# Mutations in a minibinder against an Actinomycetes tRNA-specific adenosine deaminase

The surface covered by the binder comprised an arginine-rich loop, the strand that follows it and a stretch near the N terminus of the target, a tRNA-specific adenosine deaminase from Actinomycetes. All structures and binding outcomes were computed, and none was measured experimentally.

Target sequence: MSAPQSGPLSGSSPSATPDPLRDPWIAPMRRALGEAARATGTGDVPVGAVVLSADGTVLGTGHNEREATGDPTAHAEVLALRAAARATGEWRLTGATLVVTLEPCTMCAGAIVLSRVDRVVYGARDAKAGAVGSLWDVVRDRRLNHRPEVITGVLENECAERLTAFFRDR

Starting binder, 73 residues: QSLAELERFAREKLRKAGYADANIESRARRLSPGSDVAYKLRFVVRDDNGDLFEETFFLKRDGKIYDYSRQIN

Predicted starting complex, target first:
Amino acid sequence: MSAPQSGPLSGSSPSATPDPLRDPWIAPMRRALGEAARATGTGDVPVGAVVLSADGTVLGTGHNEREATGDPTAHAEVLALRAAARATGEWRLTGATLVVTLEPCTMCAGAIVLSRVDRVVYGARDAKAGAVGSLWDVVRDRRLNHRPEVITGVLENECAERLTAFFRDR
Amino acid sequence: QSLAELERFAREKLRKAGYADANIESRARRLSPGSDVAYKLRFVVRDDNGDLFEETFFLKRDGKIYDYSRQIN
């Protein structure tokens, strides 16, 4: 227990290894997790989303509001995309990135493609309804005229825990 | 948890995107020690528009998989 030389080299342990692919999306995903937390007050599944411009400015945010509003399409992704379109005055969200805590379903994956975002980033996989790799792949289909960049698994464990905690009360 | 399981996972995901085995090129690579990722499995696919995409799957040492997709041409 008297090996002080191991301290400097172990300061950046293997678990802290930089990941240039996912690291830029950690802070945006934490913002999306903040949105997700707002859904629980109405009994909505805690899914949150943010849309960022190419330079990282937040263009829109959203969280699940189906229970809150009675709108069956009020998913975090759809609400964030609509907010971003209103903020920019453009239906094409060219250069934008959608960051969402849970893998998009078929409805939201379709909205993502039609919005022309350049990138979608998600946290946790959705084995039961996921349409970006789990059950279907609506955003990477070889026939599409627009295919966003996709990055998965950003803060995956934290994103999944929010869902697990929510459903534990059932 | 193994490279073989990662490859099966990856090919199933690519089939969901419409890629048959004949259109899938792969290059498996074990990552350097010190990474929390054990294996990197990279595919290059060509969509119906003729565009090339990198589809990369990462198996973490804790057994979790994440993936990345981008156009490369």

Initially, the binder's first helix lay against target G133 to L135, its loops met target R142, and its fourth strand made backbone hydrogen bonds with target V150 and T152. Each variant was compared with its parent, the best design up to that point. Residues belong to the binder unless marked as the target's.

## G to N at position 34 and F to E at position 53

These mutations were predicted to impair binding severely. In the parent, the G34 backbone hydrogen-bonded to target T17, and F53, in the third strand, rested on target R147. The variant could not be placed reliably on the target, so its contacts offered no explanation, and the starting design remained the parent.

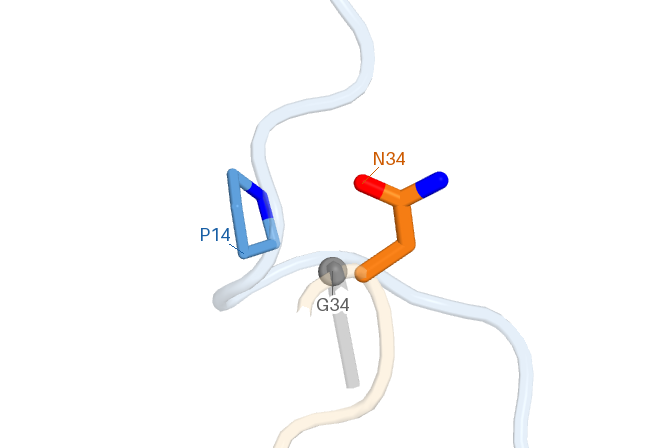
G to N at position 34 near target P14, overlaid on the parent's pose, with the old residue gray, the new one orange and the target blue. Each close-up shows one of several predicted models, with close polar atoms joined by dashes; the discussion ignores those that don't recur across predictions.

## F to W at position 53 and D to E at position 67

This pair was predicted to improve binding, and the variant became the parent. Where F53 had reached only target R147, W53 also covered target P148 and E149. In the fourth strand, E67 preserved the salt bridges to target R125 and R140, while its side chain lay against target T152 instead of hydrogen-bonding to it. The broader indole ring plausibly helped, although neither mutation was tested alone.

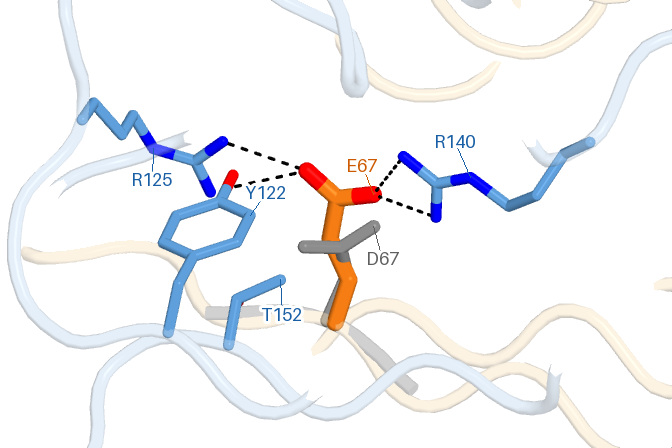
D to E at position 67, with target Y122, R125, R140 and T152.

## W to T at position 53 and Y to I at position 68

The changes were predicted to diminish binding and were dropped. T53 hydrogen-bonded to target R147 but gave up the ring's packing across target R147 to E149. I68, in the fourth strand, touched target L21 and I151 as tyrosine had, although F58 lost contact with target L21. A new hydrogen bond apparently did not repay the lost packing.

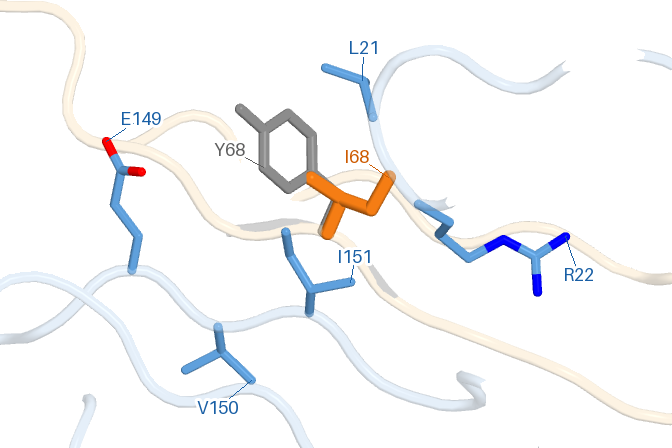
Y to I at position 68, among target L21, R22 and E149 to I151.

## F to Q at position 9 and G to W at position 18

Together, these mutations were predicted to be tolerated, without gain, so the parent stood. Q9, in the first helix, lost a marginal contact with target R125. In the following loop, W18 kept glycine's backbone hydrogen bond to target R142 and added packing on target D141 to R143. Covering these charged, probably well-hydrated residues may have been worth little.

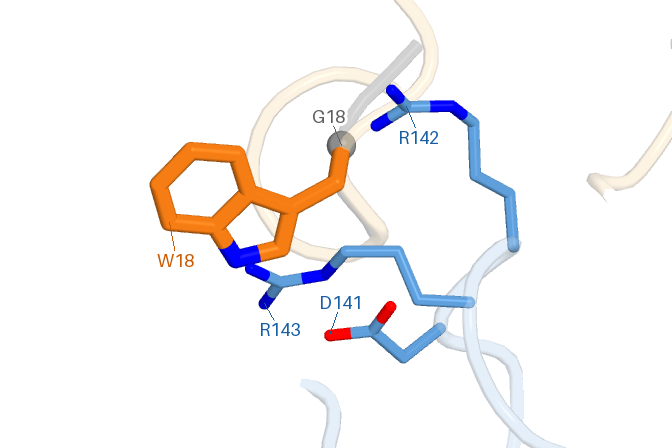
G to W at position 18, beside target D141, R142 and R143.

## Y to L at position 19 and Y to Q at position 68

Predicted binding was essentially unchanged, and neither mutation was kept. Loop residue L19 still leaned on target R142 but lacked the hydroxyl for tyrosine's hydrogen bond to target R147, and D47 lost its salt bridge to that arginine. Q68 retained target L21 but released target I151. The lost contacts seemed dispensable, or were offset by new ones from Y66 and Q71.

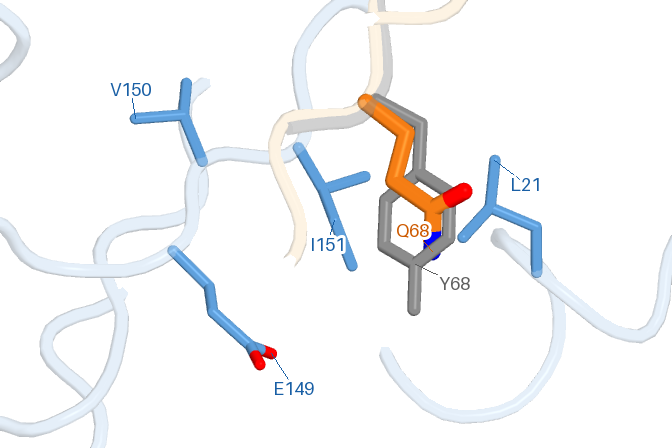
Y to Q at position 68, with target L21 and E149 to I151.

## K to N at position 16 and D to R at position 48

This combination was predicted to be highly damaging and was discarded. K16, in the first helix, had hydrogen-bonded to the backbone of target G133 and S134 and lain against target L135; the shorter N16 made no lasting contact. In its loop, R48 still touched target R142 and R143 but lost aspartate's salt bridge and backbone hydrogen bond to target R142. Either the shorter reach or the positive charge among arginines could have been responsible.

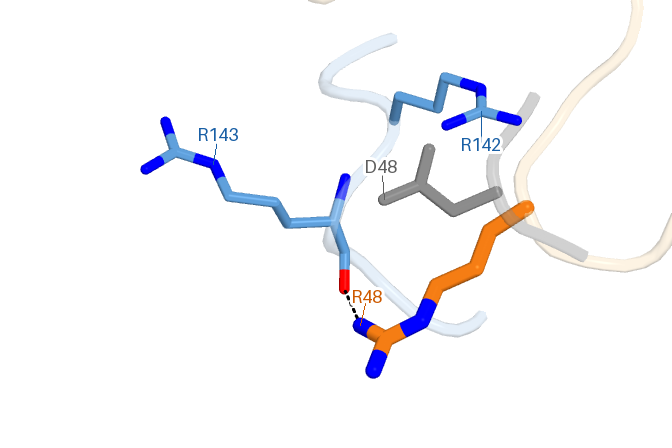
D to R at position 48, beside target R142 and R143.

## K to Y at position 60 and E to H at position 67

The pair was predicted to be neutral, leaving the parent in place. Y60 removed a positive charge from the third strand near target R22, which it only grazed. H67 gave up the salt bridges to target R125 and R140 and the backbone bonds to target T152, instead packing against and hydrogen-bonding to target R140. Reduced repulsion and new packing by Y66 may have balanced those losses.

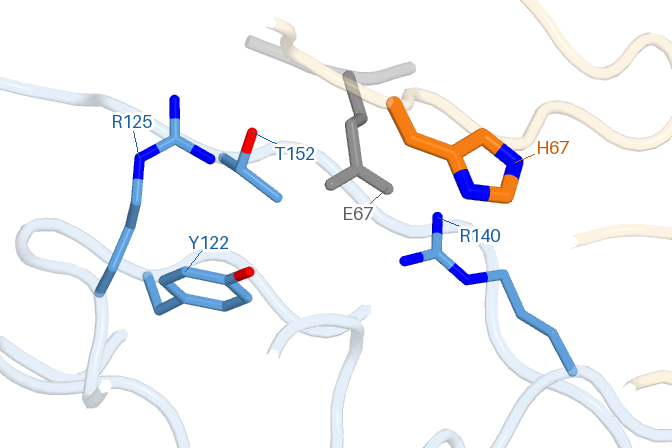
E to H at position 67, with target Y122, R125, R140 and T152.

## F to G at position 9 and R to N at position 70

These substitutions were predicted to be tolerated but brought no advantage and were not retained. G9 lost phenylalanine's faint contact with target R125, while N70 lay against target E149 as arginine had. R70 had formed no salt bridge there, which may explain why its charge seemed expendable.

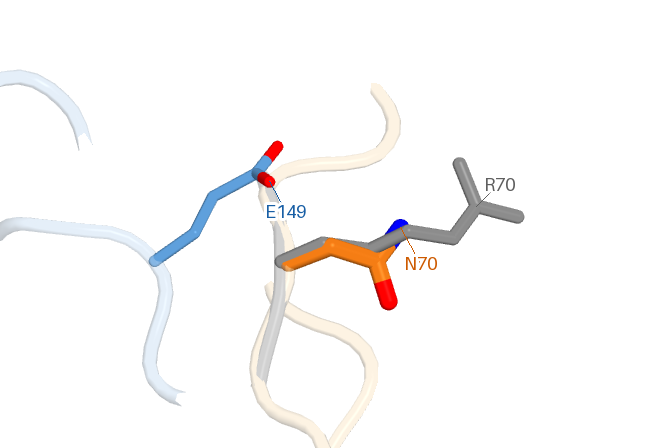
R to N at position 70, beside target E149.

## Y to A at position 19 and I to T at position 65

The mutations were predicted to diminish binding sharply, and the parent was kept. A19 lost tyrosine's contacts with target R142 and R147, and the salt bridge from D47 to target R147 disappeared. T65, in the fourth strand, hydrogen-bonded to target R125, as the I65 backbone had. Because the tolerated L19 variant had also lost the links to target R147, the missing bulk against target R142 was the likelier cause.

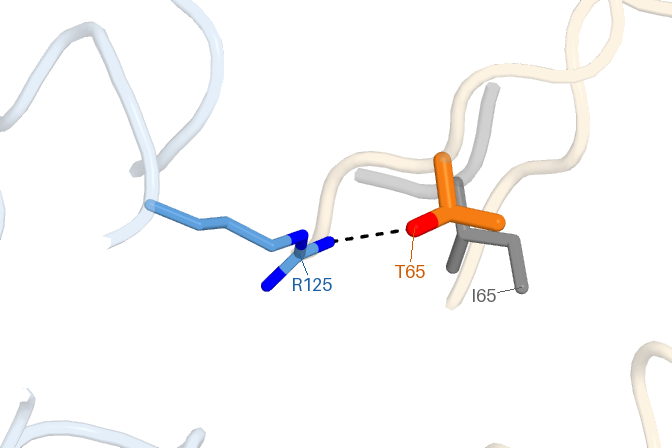
I to T at position 65, beside target R125.

## N to F at position 23 and D to H at position 48

This pair was predicted to impair binding greatly and was set aside. Loop residue N23 had brushed target R142, whereas F23 found no stable partner. H48 kept the backbone hydrogen bond to target R142 but lost the salt bridge, and K16 and A17 shed some contacts. Together with the R48 variant, this suggested that negative charge mattered at position 48.

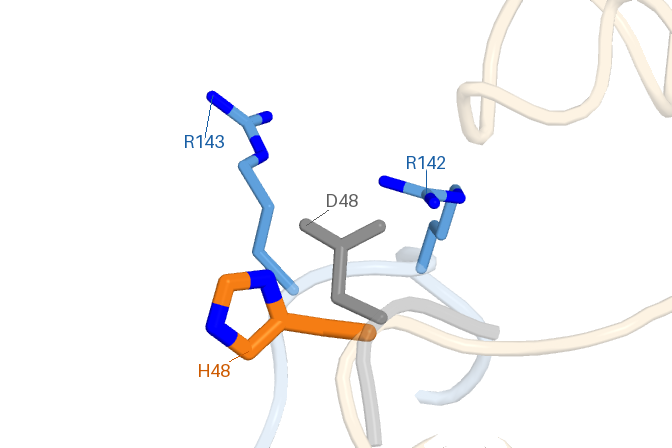
D to H at position 48, with target R142 and R143.

## K to R at position 16 and R to E at position 46

Little change in binding was predicted, so the parent stayed. R16 reproduced lysine's hydrogen bonds to the backbone of target G133 and S134, without the packing on target L135. In the second strand, where R46 had made no persistent contact, the E46 backbone hydrogen-bonded to target R142. One long hydrogen-bond donor seemed able to replace another at position 16.

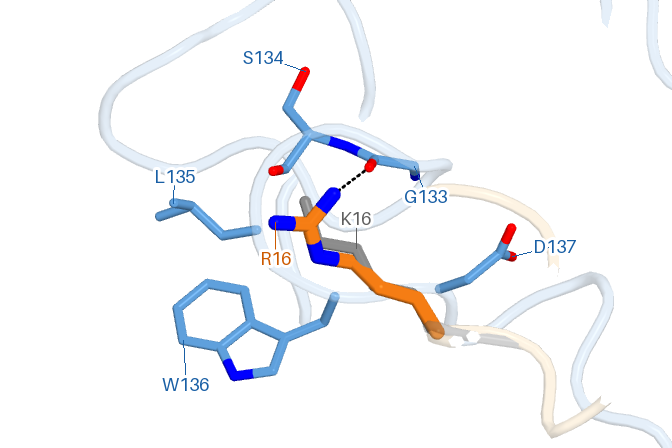
K to R at position 16, alongside target G133 to D137.

## D to E at position 48 and W to Q at position 53

These mutations were predicted to be damaging and were not carried forward. E48 preserved aspartate's contacts, including the salt bridge to target R142. Q53 still touched target R147 but no longer covered target P148 and E149, making loss of the ring the more probable cause.

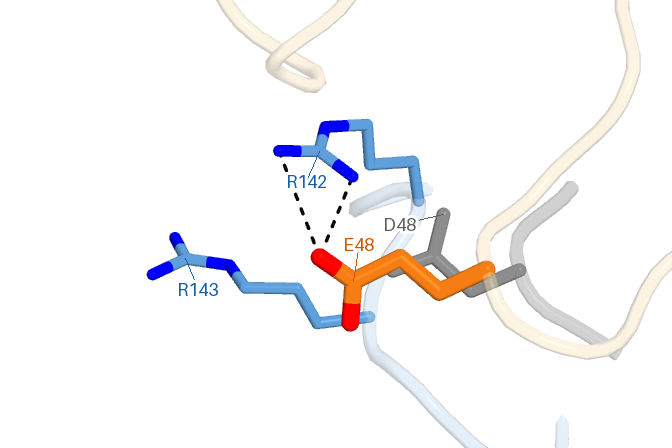
D to E at position 48, next to target R142 and R143.

## K to A at position 13 and W to L at position 53

The combination was predicted to diminish binding drastically, and the parent remained. K13, in the first helix, had touched target G133 and hydrogen-bonded to its backbone, while W53 had spanned target R147 to E149. No dependable arrangement of the new complex emerged. The result fitted a preference for a ring at position 53, but A13 could also have contributed.

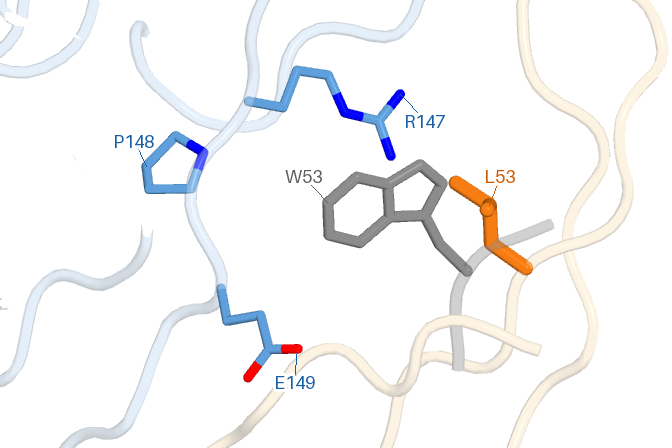
W to L at position 53, overlaid on the parent's pose, with target R147, P148 and E149.

## E to R at position 55 and Y to H at position 68

These changes were predicted to boost binding, and both entered the parent. E55, in the third strand, had only skimmed target R140 and R147. R55 formed a salt bridge with target D137 and lay against target R140 despite their like charges, as flat guanidinium groups can. H68 kept tyrosine's packing on target L21 and I151 and added a hydrogen bond to target E149. Engaging these acidic residues may have outweighed the accompanying loss of K16's hydrogen bonds.

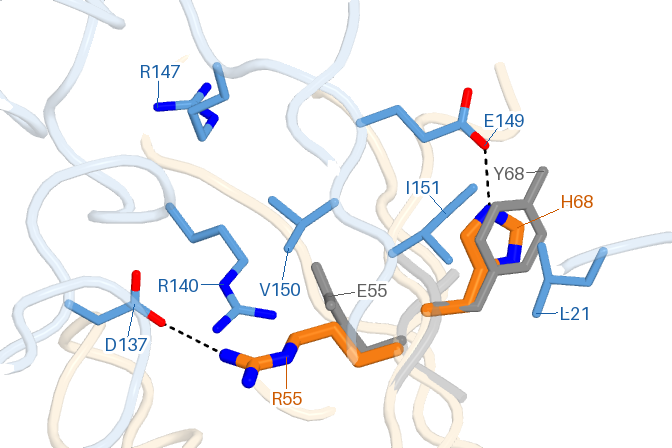
Y to H at position 68 and E to R at position 55, with target L21, D137, R140, R147 and E149 to I151.

## K to S at position 13 and N to D at position 23

This variant was predicted to be advantageous and replaced the parent. S13 gave up lysine's contacts with target G133 and scarcely reached target D137. D23 turned a glancing contact with target R142 into a salt bridge, a plausible source of the gain. The mutations' effects could not be separated, however: K16 also regained its hydrogen bonds, F9 settled against target R125, and R55 lost its salt bridge.

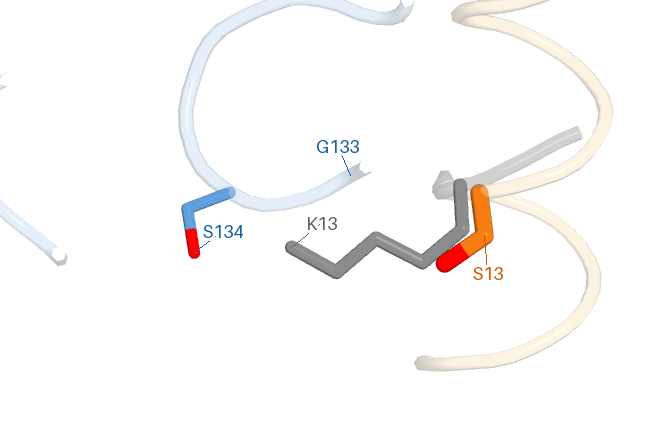
K to S at position 13, near target G133 and S134.

## A to K at position 17 and S to W at position 69

The pair was predicted to be severely damaging and was dropped. A17, at the end of the first helix, had nestled against target R140 and made a backbone hydrogen bond with target R142; K17 traded these for a salt bridge to target D137. W69 kept serine's backbone pairing with target V150 and added contacts with target R140 and P148 to V150. Meanwhile, F9 lost its packing and K16 its hydrogen bonds, suggesting that the added bulk displaced the helix.

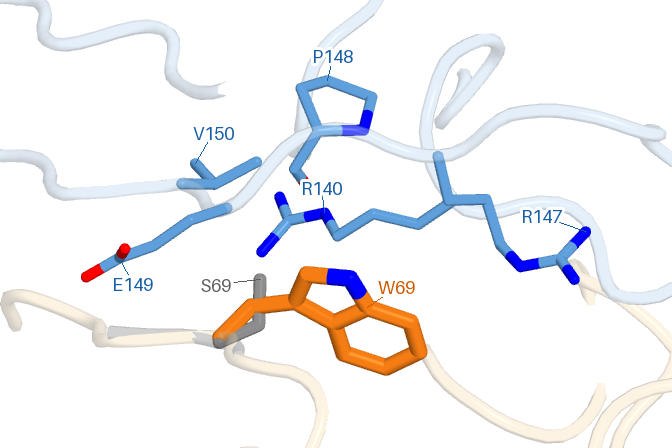
S to W at position 69, with target R140 and R147 to V150.

## Y to K at position 66 and E to Y at position 67

These mutations were predicted to impair binding profoundly and were not adopted. Y66 had hydrogen-bonded to target D19 and rested on target R22, while E67 had bridged target R125 and R140 and paired with the backbone of target T152. The variant's placement was too uncertain to assign contacts. A more positive strand may have suited these arginines poorly, although the H67 variant showed that losing the acid could be tolerated.

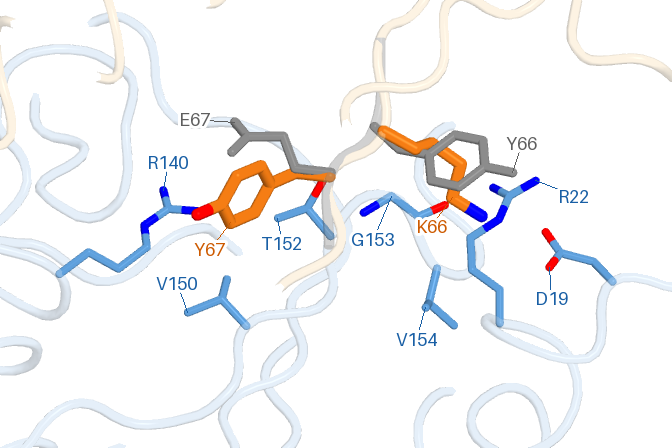
Y to K at position 66 and E to Y at position 67, overlaid on the parent's pose, with target D19, R22, R140, V150 and T152 to V154.

## The resulting design and the target's preferences

The best design carried F to W at position 53, D to E at position 67, E to R at position 55, Y to H at position 68, K to S at position 13 and N to D at position 23. Together, these were predicted to improve binding greatly over the start.

Final binder: QSLAELERFARESLRKAGYADADIESRARRLSPGSDVAYKLRFVVRDDNGDLWERTFFLKRDGKIYEHSRQIN

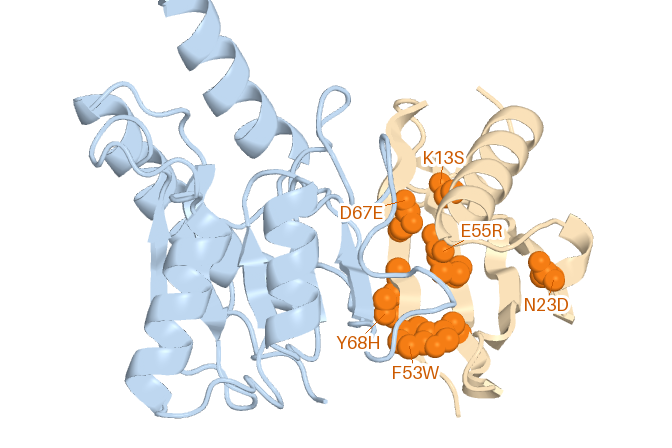
The final complex, with the target pale blue, the binder pale orange and side chains that differ from the start as orange spheres.

Because mutations came in pairs, individual preferences remained inferences. The predictions favored surrounding target R142 with acidic side chains at positions 23 and 48 and a sizeable one, tyrosine or leucine, at position 19. They also favored a broad aromatic ring at position 53 over target R147 and P148, a long donor at position 16 reaching the backbone of target G133 and S134, and arginine at position 55 against target R140.

Along the fourth strand, the preferred design kept backbone pairing with target V150 and T152, tyrosine at position 66 against target R22, glutamate at position 67 toward target R125 and R140, and histidine at position 68 toward target E149. Positions 9, 18 and 70 appeared permissive. The predictions argued against removing the acid at position 48 or the ring at position 53, truncating positions 16 or 19, enlarging positions 17 and 69 together, and combining lysine at position 66 with tyrosine at position 67.